User: The target is a DUF302 domain-containing protein from a Gemmatimonadota bacterium, and its sequence is: MNGISAVLLGLGLWLTPATGDGLVQIRSNATAAATMARVGPALATRGLRLFATVDHAANARAVNLDLRPSTVFIFGNPAVGTLVIQCAATAAIDLPLKLLVWEEKDGSVWVGYNDPEWLARRHEIGECGGVLTGMRRALAELAGEVAGKPAG
The starting binder is a 90-residue minibinder: MSEADDSRLVRELVDRIAEAARSGSGIDPFAILAEFFMSRRPTEADERILAEVRRQLLELTRRGEIDLDEAEMESTVRALERSIRRRRAR

In silico complex, binder last:
């Protein structure tokens, strides 16, 4: 049973990015560098802590390979993350939350993240679902701001 | 910890959470709750404080003074209660 297919068929009131695999993707209105520069301030205004970044293009260059811009920003709220992990220990493999900024071959720039609802299904979190609802809301707002969508 | 101290903490938490809920600031109101209880060594008063914060936030929500999702609040409170009990038992 593929529940994502049912959501895609339910057009109208849903702002559903095309995610069959739990990956939400939003096109940025700026260059990769400008989009990435938005991440720190957007996290700070939301009280979210940046734990680490993984600059895949820099890592590729370190071994003499070329890769278009691709950077993972790993962030969250440790208190909230710990609650989720206490509810389902396996959730730790997918936490902290992550935002990916990358450039496609055609020059388009994108912002992506794993839908916390996907995390909930994968780890059978169930009764901790309310904590993930807050994470989902925060991620959608953060990704929209980083992609340059108008507030509102 | 005295009952007066408990009442002050409840008021401070409710005020901060309600402000986050009203402002549309992007700060998750329930993250404020989680940060408070997860960042401290749990005391015997913590379950009482959490229960009273829950009660006051529900009242504000039902009167239309703030807009919080009641199911999300209940789920978050239950997770915090389990965490407080677990950490006190260790």
């Amino acid at each position: 049973m593929n529940g994502i297919s049912a959501v895609l068929l339910g057009l109208g009131l849903w702002l559903t990015p095309a995610t069959g695999d739990g990956l939400v993707q939003i096109r940025s209105n700026a260059t990769a560098a400008a989009t990435m520069a938005r991440v720190g301030p957007a996290l700070a205004t939301r009280g979210l802590r940046l734990f680490a970044t993984v600059d895949h293009a820099a890592n590729a260059r370190a071994v003499n390979l070329d890769l278009r811009p691709s950077t993972v920003f790993i962030f969250g709220n440790p208190a909230v993350g710990t609650l989720v992990i206490q509810c389902a220990a396996t959730a730790a493999i997918d936490l902290p939350l992550k935002l990916l900024v990358w450039e496609e071959k055609d020059g388009s720039v994108w912002v992506g993240y794993n839908d916390p609802e996907w995390l909930a299904r994968r780890h059978e979190i169930g009764e901790c679902g309310g904590v993930l609802t807050g994470m989902r809301r925060a991620l959608a707002e953060l990704a929209g701001e980083v992609a340059g969508k108008p507030a509102g | 910890m005295s009952e007066a101290d408990d009442s002050r903490l409840v008021r401070e938490l409710v005020d901060r959470i309600a402000e986050a809920a009203r402002s549309g600031s992007g700060i998750d109101p329930f993250a404020i709750l989680a940060e408070f209880f997860m960042s401290r060594r749990p005391t015997e008063a913590d379950e009482r404080i959490l229960a009273e914060v829950r009660r006051q936030l529900l009242e504000l929500t039902r009167r239309g003074e703030i807009d919080l999702d009641e199911a999300e609040m209940e789920s978050t409170v239950r997770a915090l209660e389990r965490s407080i009990r677990r950490r006190r038992a260790r």
What kind of surface does it sit on?

Model: Mostly helical. One target stretch, A79 to C87, offers hydrophobic A79, V80 and L83 beside polar Q86. Another, C128 to E141, combines small G129, G130 and G134 with positive R136 and R137. Target residues R46, N77 and E127 lie around them. The binder uses the loop at I27 and D28, then helix 2 and helix 4. Structures and outcomes here are all computed, not measured, so whether any design really binds is unknown.

User: Take a variant with three substitutions, E35R, R78F and R82F. What do the old residues do?

Model: Binder E35, on helix 2, hydrogen-bonds to target N77. On helix 4, R82 forms a salt bridge with target E127, while R78 has no steady contact. The variant is predicted to weaken binding greatly, so the parent sequence stays. Its modelled placement is too uncertain to read new contacts. Losing the charge pairing with E127 may contribute, but the three changes cannot be separated.

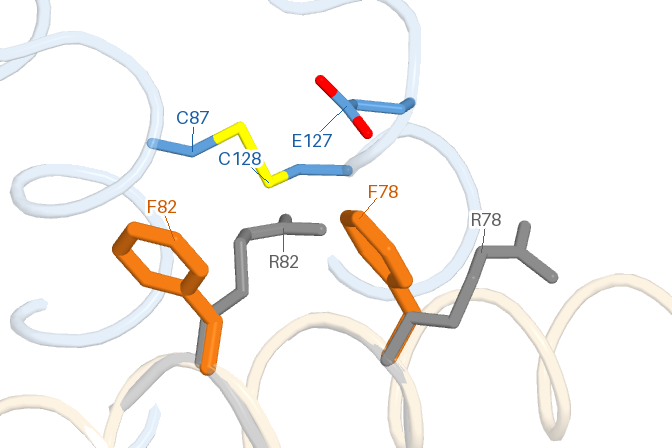
Binder substitutions R82F and R78F, laid onto the earlier design's pose, near target C87, E127 and C128 (old side chains gray, new ones orange, target residues blue). Here and below, any dashes link polar atoms that lie close in one sampled model; a bond that most other predictions lack is treated as absent in the text.

User: What about M38E alone?

Model: M38 sits on helix 2 against target A79, T82 and L83. Predicted affinity decreases sharply, and the substitution is dropped. No reliable pose emerges for E38. A likely reason is that a negative charge is poorly suited to a place where methionine meets hydrophobic A79 and L83.

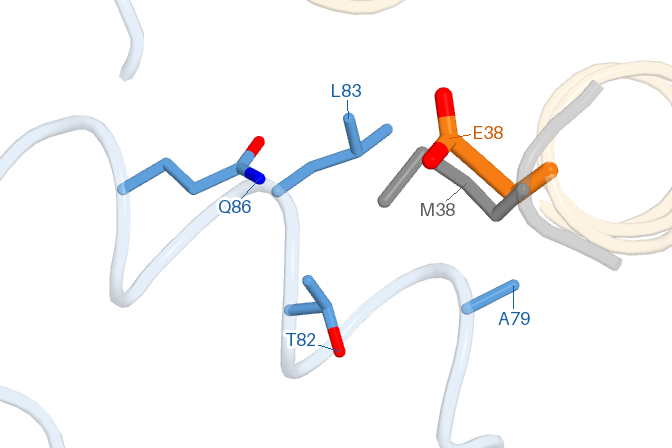
Binder substitution M38E near target A79, T82, L83 and Q86.

User: Next, S25Y, E35V and R82E together?

Model: S25, in the loop before helix 2, only grazes target T45. E35 bonds to target N77, and R82 pairs with target E127. This variant is expected to reduce affinity, so the parent sequence is unchanged. The new contacts can't be read with confidence. R82E would put two negative charges near each other, and E35V removes a polar partner for N77; either could matter, and the blame can't be divided.

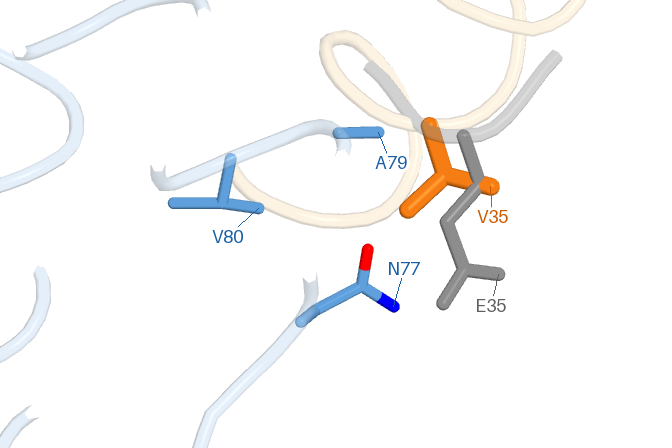
Binder substitution E35V near target N77, A79 and V80.

User: And E59A, on helix 3?

Model: E59 has no steady contact with the target. Predicted affinity stays about the same, and the substitution is not carried forward. A59 touches nothing on the target either, which fits the flat result, although binder S75 gains a hydrogen bond to the backbone of target G129 in the model.

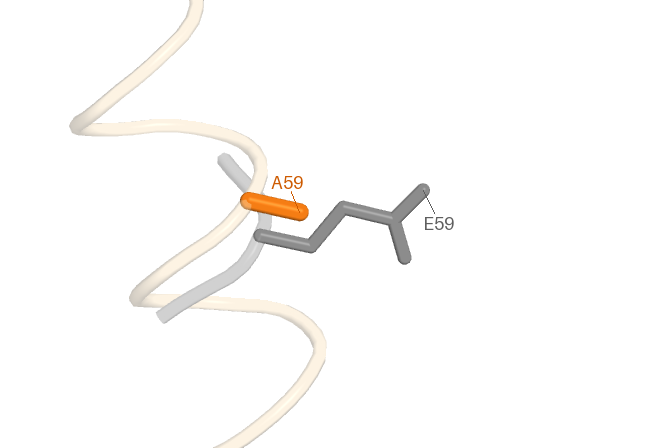
Binder substitution E59A, with no target residue close enough to be drawn.

User: Now D28N, in the loop just before helix 2.

Model: D28 forms a salt bridge with target R137, so the substitution gives up a charge pairing. Even so, it is predicted to strengthen binding, and the D28N variant becomes the parent sequence. N28 now hydrogen-bonds to the backbone of target V131 and rests against G134 and M135. Nearby, binder F30 gains contact with V131 and G134, and A34 with V80, while binder E72 loses its salt bridge with R137. Perhaps a neutral polar side chain suits this spot better than a charged one.

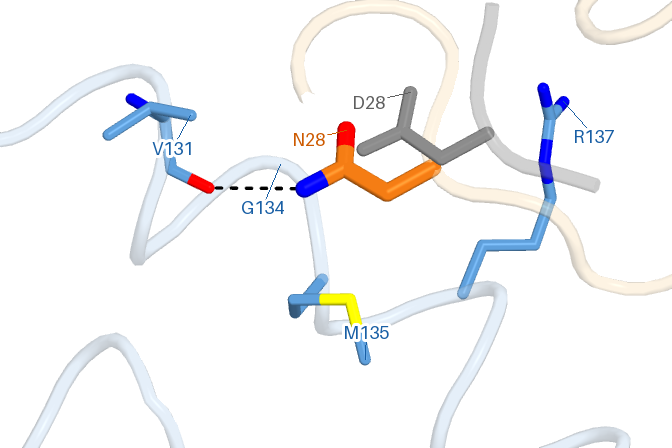
Binder substitution D28N near target V131, G134, M135 and R137.

User: From that parent, what do L9A, A34I and T61I do together?

Model: L9 on helix 1 and T61 on helix 3 have no steady target contact. A34, on helix 2, lies against target A79 and V80. The variant is expected to enhance affinity, and all three substitutions are carried forward. I34 keeps both contacts and adds target L83, though N28 loses its contacts with V131, G134 and M135. Isoleucine's larger hydrophobic side chain may help here, but no variant tests it apart from the other two changes.

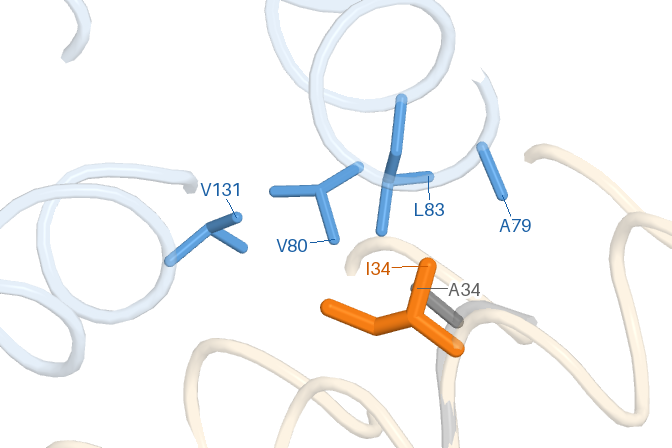
Binder substitution A34I near target A79, V80, L83 and V131.

User: Then S25E, E72S and S75A?

Model: S25 only brushes target T45 and R46. On helix 4, E72 contacts target G130 and hydrogen-bonds to T133, and S75 hydrogen-bonds to the backbone of E127 and G130. Predicted affinity decreases, so the parent sequence stays. S72 makes only slight contact, A75 keeps just a packing contact with G130, and E25 lies loosely near R46 and E141. Lost hydrogen bonding on helix 4 is a plausible cause, though the three changes are not separated.

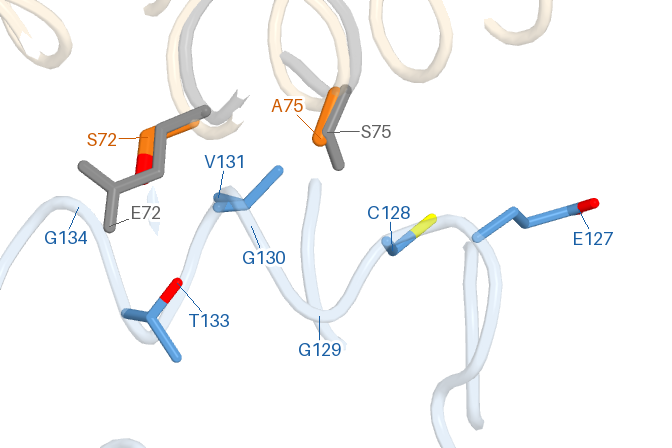
Binder substitutions S75A and E72S near target E127, G129, G130, V131, T133 and G134.

User: Does M38H behave like M38E?

Model: The old contacts are the same: M38 against target A79, T82 and L83. M38H is also predicted to weaken binding, though less drastically than M38E, and is not kept. H38 still touches A79 and L83 and hydrogen-bonds to the backbone of A79, but it loses T82, and binder I27 loses R46. The extra hydrogen bond evidently doesn't compensate; a more polar ring may simply suit this hydrophobic patch less well.

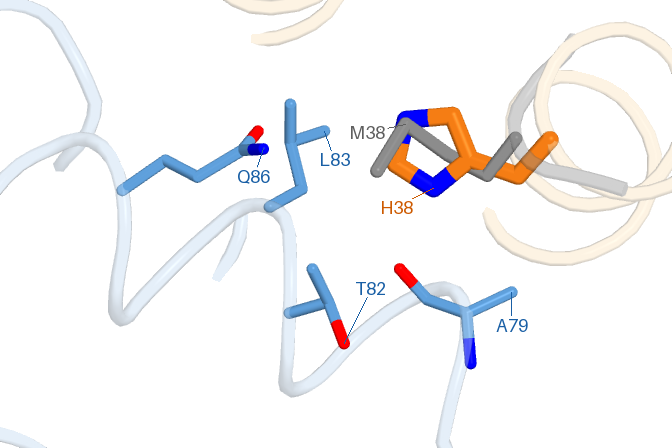
Binder substitution M38H near target A79, T82, L83 and Q86.

User: What if R82 changes by itself, as R82W?

Model: R82 still pairs with target E127 in this parent. With tryptophan, predicted affinity drops, and the parent sequence holds. W82 spreads over target Q86, C87 and E127, yet the salt bridge is gone, and F30, M38 and E72 on the binder each lose a contact. The bulky ring may disturb its surroundings.

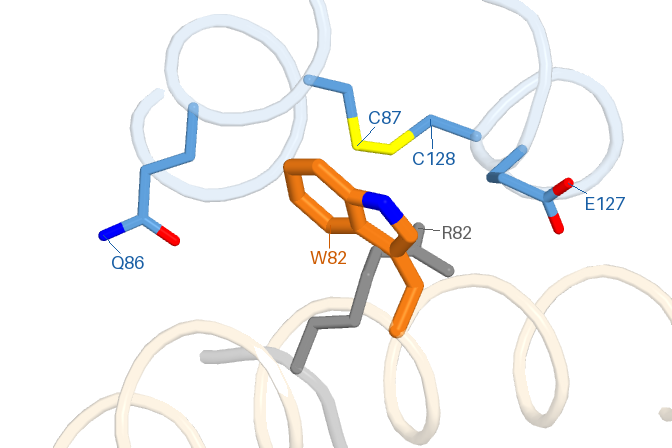
Binder substitution R82W near target Q86, C87, E127 and C128.

User: And A31K, on helix 2?

Model: A31 barely reaches target N77 and V80. The substitution is expected to reduce affinity and is set aside. K31 actually gains a firmer contact with N77, and no other contact is lost, so the contacts don't explain the decline.

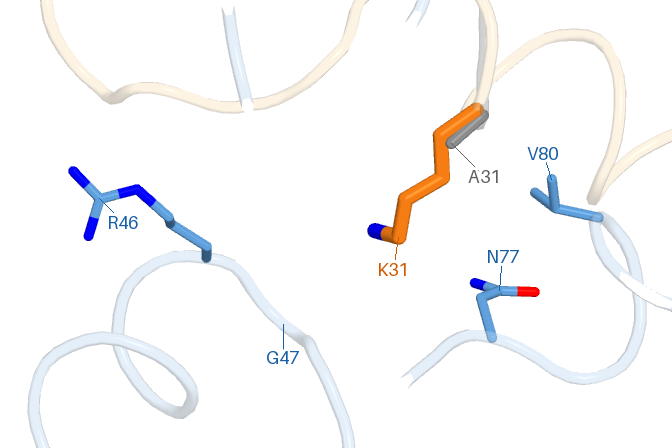
Binder substitution A31K near target R46, G47, N77 and V80.

User: L80E, on helix 4?

Model: L80 rests against target L83. L80E is predicted to weaken binding severely, so leucine remains in the parent sequence. The pose of E80 is unreliable. Placing a charge where two leucines meet is the likeliest problem.

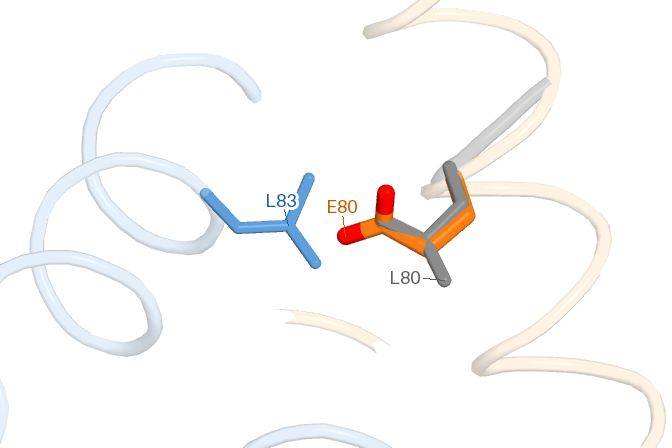
Binder substitution L80E, laid onto the earlier design's pose, near target L83.

User: How about A79V, R82A and S83E at once?

Model: All three are on the binder's helix 4. A79 touches target L83, R82 pairs with E127, and S83 hydrogen-bonds to Q86. Predicted affinity falls by a large margin, and none of the three is kept. V79 adds contact with target C128, and E83 keeps the Q86 bond and reaches L83, but A82 touches nothing. Losing the E127 pairing may contribute, though the changes come as a set.

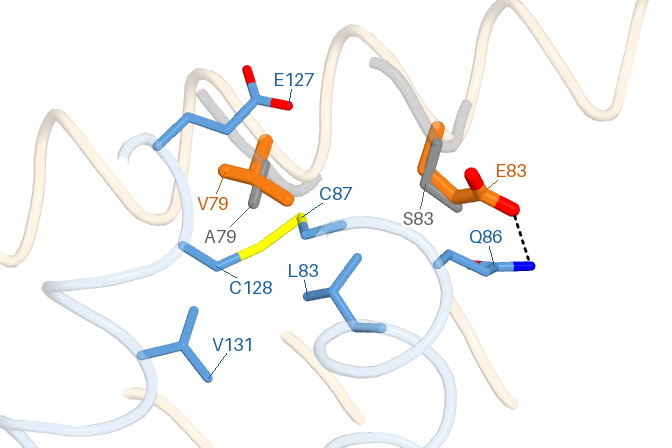
Binder substitutions A79V and S83E near target L83, Q86, C87, E127, C128 and V131.

User: Would R82Y differ from R82W?

Model: The starting point is the same salt bridge to target E127. R82Y, too, is expected to reduce affinity, and arginine stays. Y82 lies against target C87 but no longer pairs with E127. Binder D67 also loses its salt bridge with R137, while F30 and E72 lose contacts with G134 and G130. Again, an aromatic ring seems a poor replacement for the positive charge.

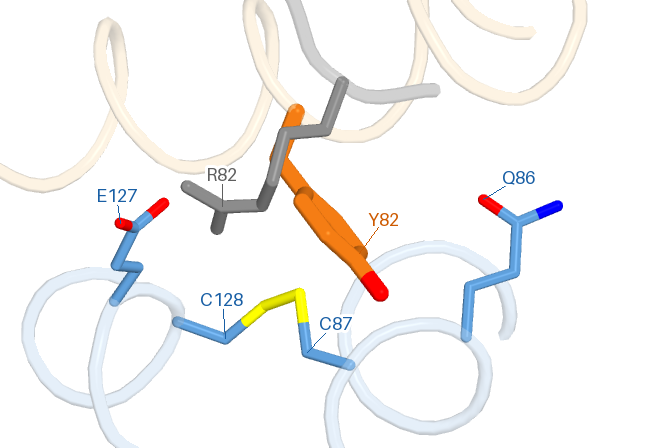
Binder substitution R82Y near target Q86, C87, E127 and C128.

User: E35T, M38W and A79L together?

Model: E35 bonds to target N77, M38 covers A79, T82 and L83, and binder A79 touches target L83. The variant is predicted to weaken binding greatly, leaving the parent sequence in place. No trustworthy pose is available. Two of the changes add bulk, which may not fit, but the set can't be untangled.

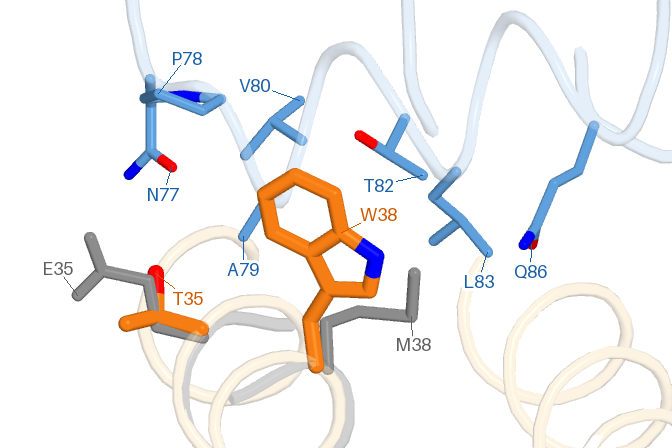
Binder substitutions M38W and E35T, laid onto the earlier design's pose, near target N77, P78, A79, V80, T82, L83 and Q86.

User: R86L, near the end of helix 4?

Model: R86 only skims target Q86. Predicted affinity is essentially unchanged, and the substitution is not adopted. L86 has no steady contact, which suits a position of little weight. The R82 salt bridge with target E127 also disappears from this model, a hint that this pairing alone may not decide the outcome.

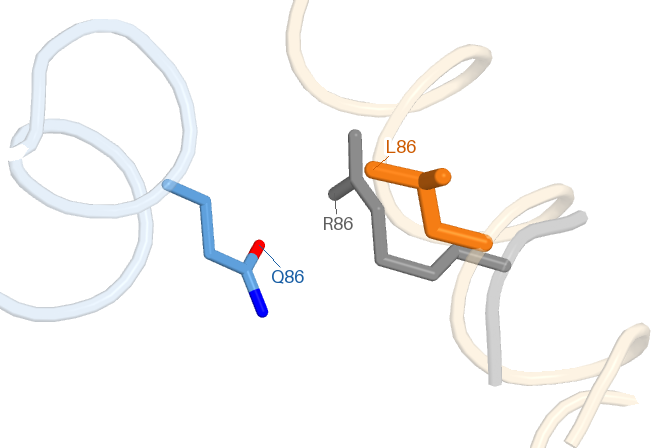
Binder substitution R86L near target Q86.

User: I27L looks mild. What happens?

Model: I27, in the loop, sits against target R46. Even this swap is predicted to weaken binding, so isoleucine stays. L27 keeps the R46 contact, while binder F30 loses G134. The different branching of the side chain may matter, but the contacts give only a thin explanation.

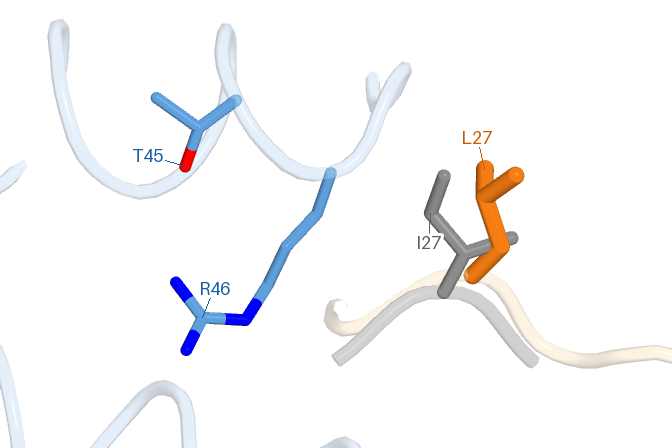
Binder substitution I27L near target T45 and R46.

User: And T76I, on helix 4?

Model: T76 lightly touches target G130 and V131. With isoleucine, predicted affinity increases, and the variant becomes the parent sequence. I76 settles firmly against both residues, and binder N28 now hydrogen-bonds to the backbone of G134 and contacts A138. The larger hydrophobic side chain probably covers this small-residue surface better.

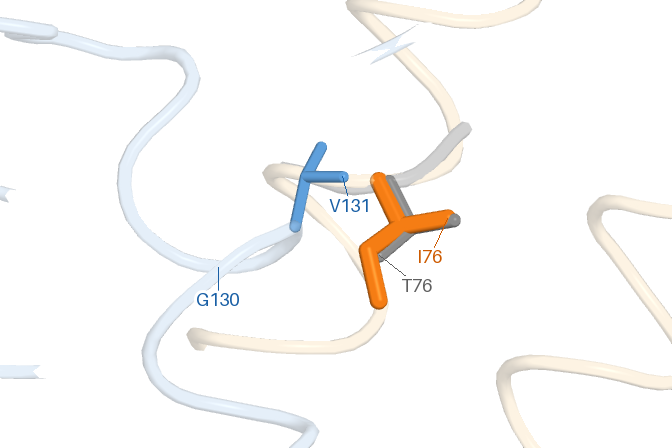
Binder substitution T76I near target G130 and V131.

User: So which sequence is the best overall?

Model: That last variant, carrying L9A, D28N, A34I, T61I and T76I. Its predicted affinity is far higher than the starting design's, and its modelled interface is confident: MSEADDSRAVRELVDRIAEAARSGSGINPFAILIEFFMSRRPTEADERILAEVRRQLLELIRRGEIDLDEAEMESIVRALERSIRRRRAR

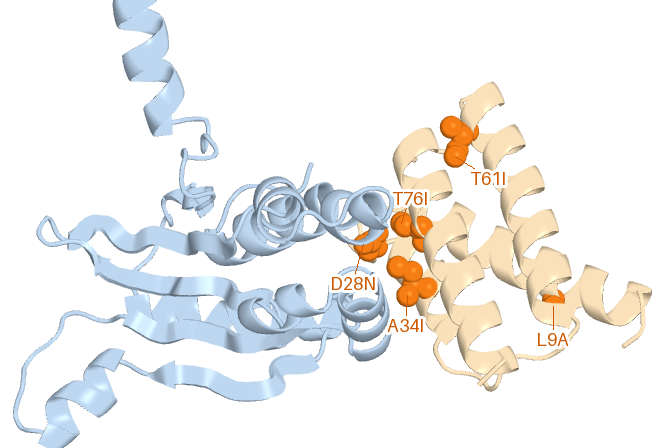
The whole final complex, with the target pale blue, the binder pale orange and the side chains that differ from the start shown as orange spheres.

User: What does this target want from a binder?

Model: The predictions favor a hydrophobic core with polar contacts around it. Against target A79, T82 and L83, they favor methionine at 38 and leucine at 80; a charge at either position is costly, and histidine at 38 is also worse. Isoleucine at 76 suits G130 and V131. Isoleucine at 34 looks useful beside V80 and L83, though it arrived with two other changes. At 27, isoleucine is preferred to leucine.

Around that core, N28 is favored over aspartate, despite nearby R137. E35 beside N77, and E72 and S75 near G130 and T133, seem worth keeping, but they were replaced only in combinations. At 82, tryptophan and tyrosine are each predicted to hurt, so arginine is the safer choice, even if its salt bridge with E127 isn't always present in the models. Lysine at 31 is best avoided, for reasons the contacts don't show. Positions 59 and 86 appear tolerant of the single changes tried.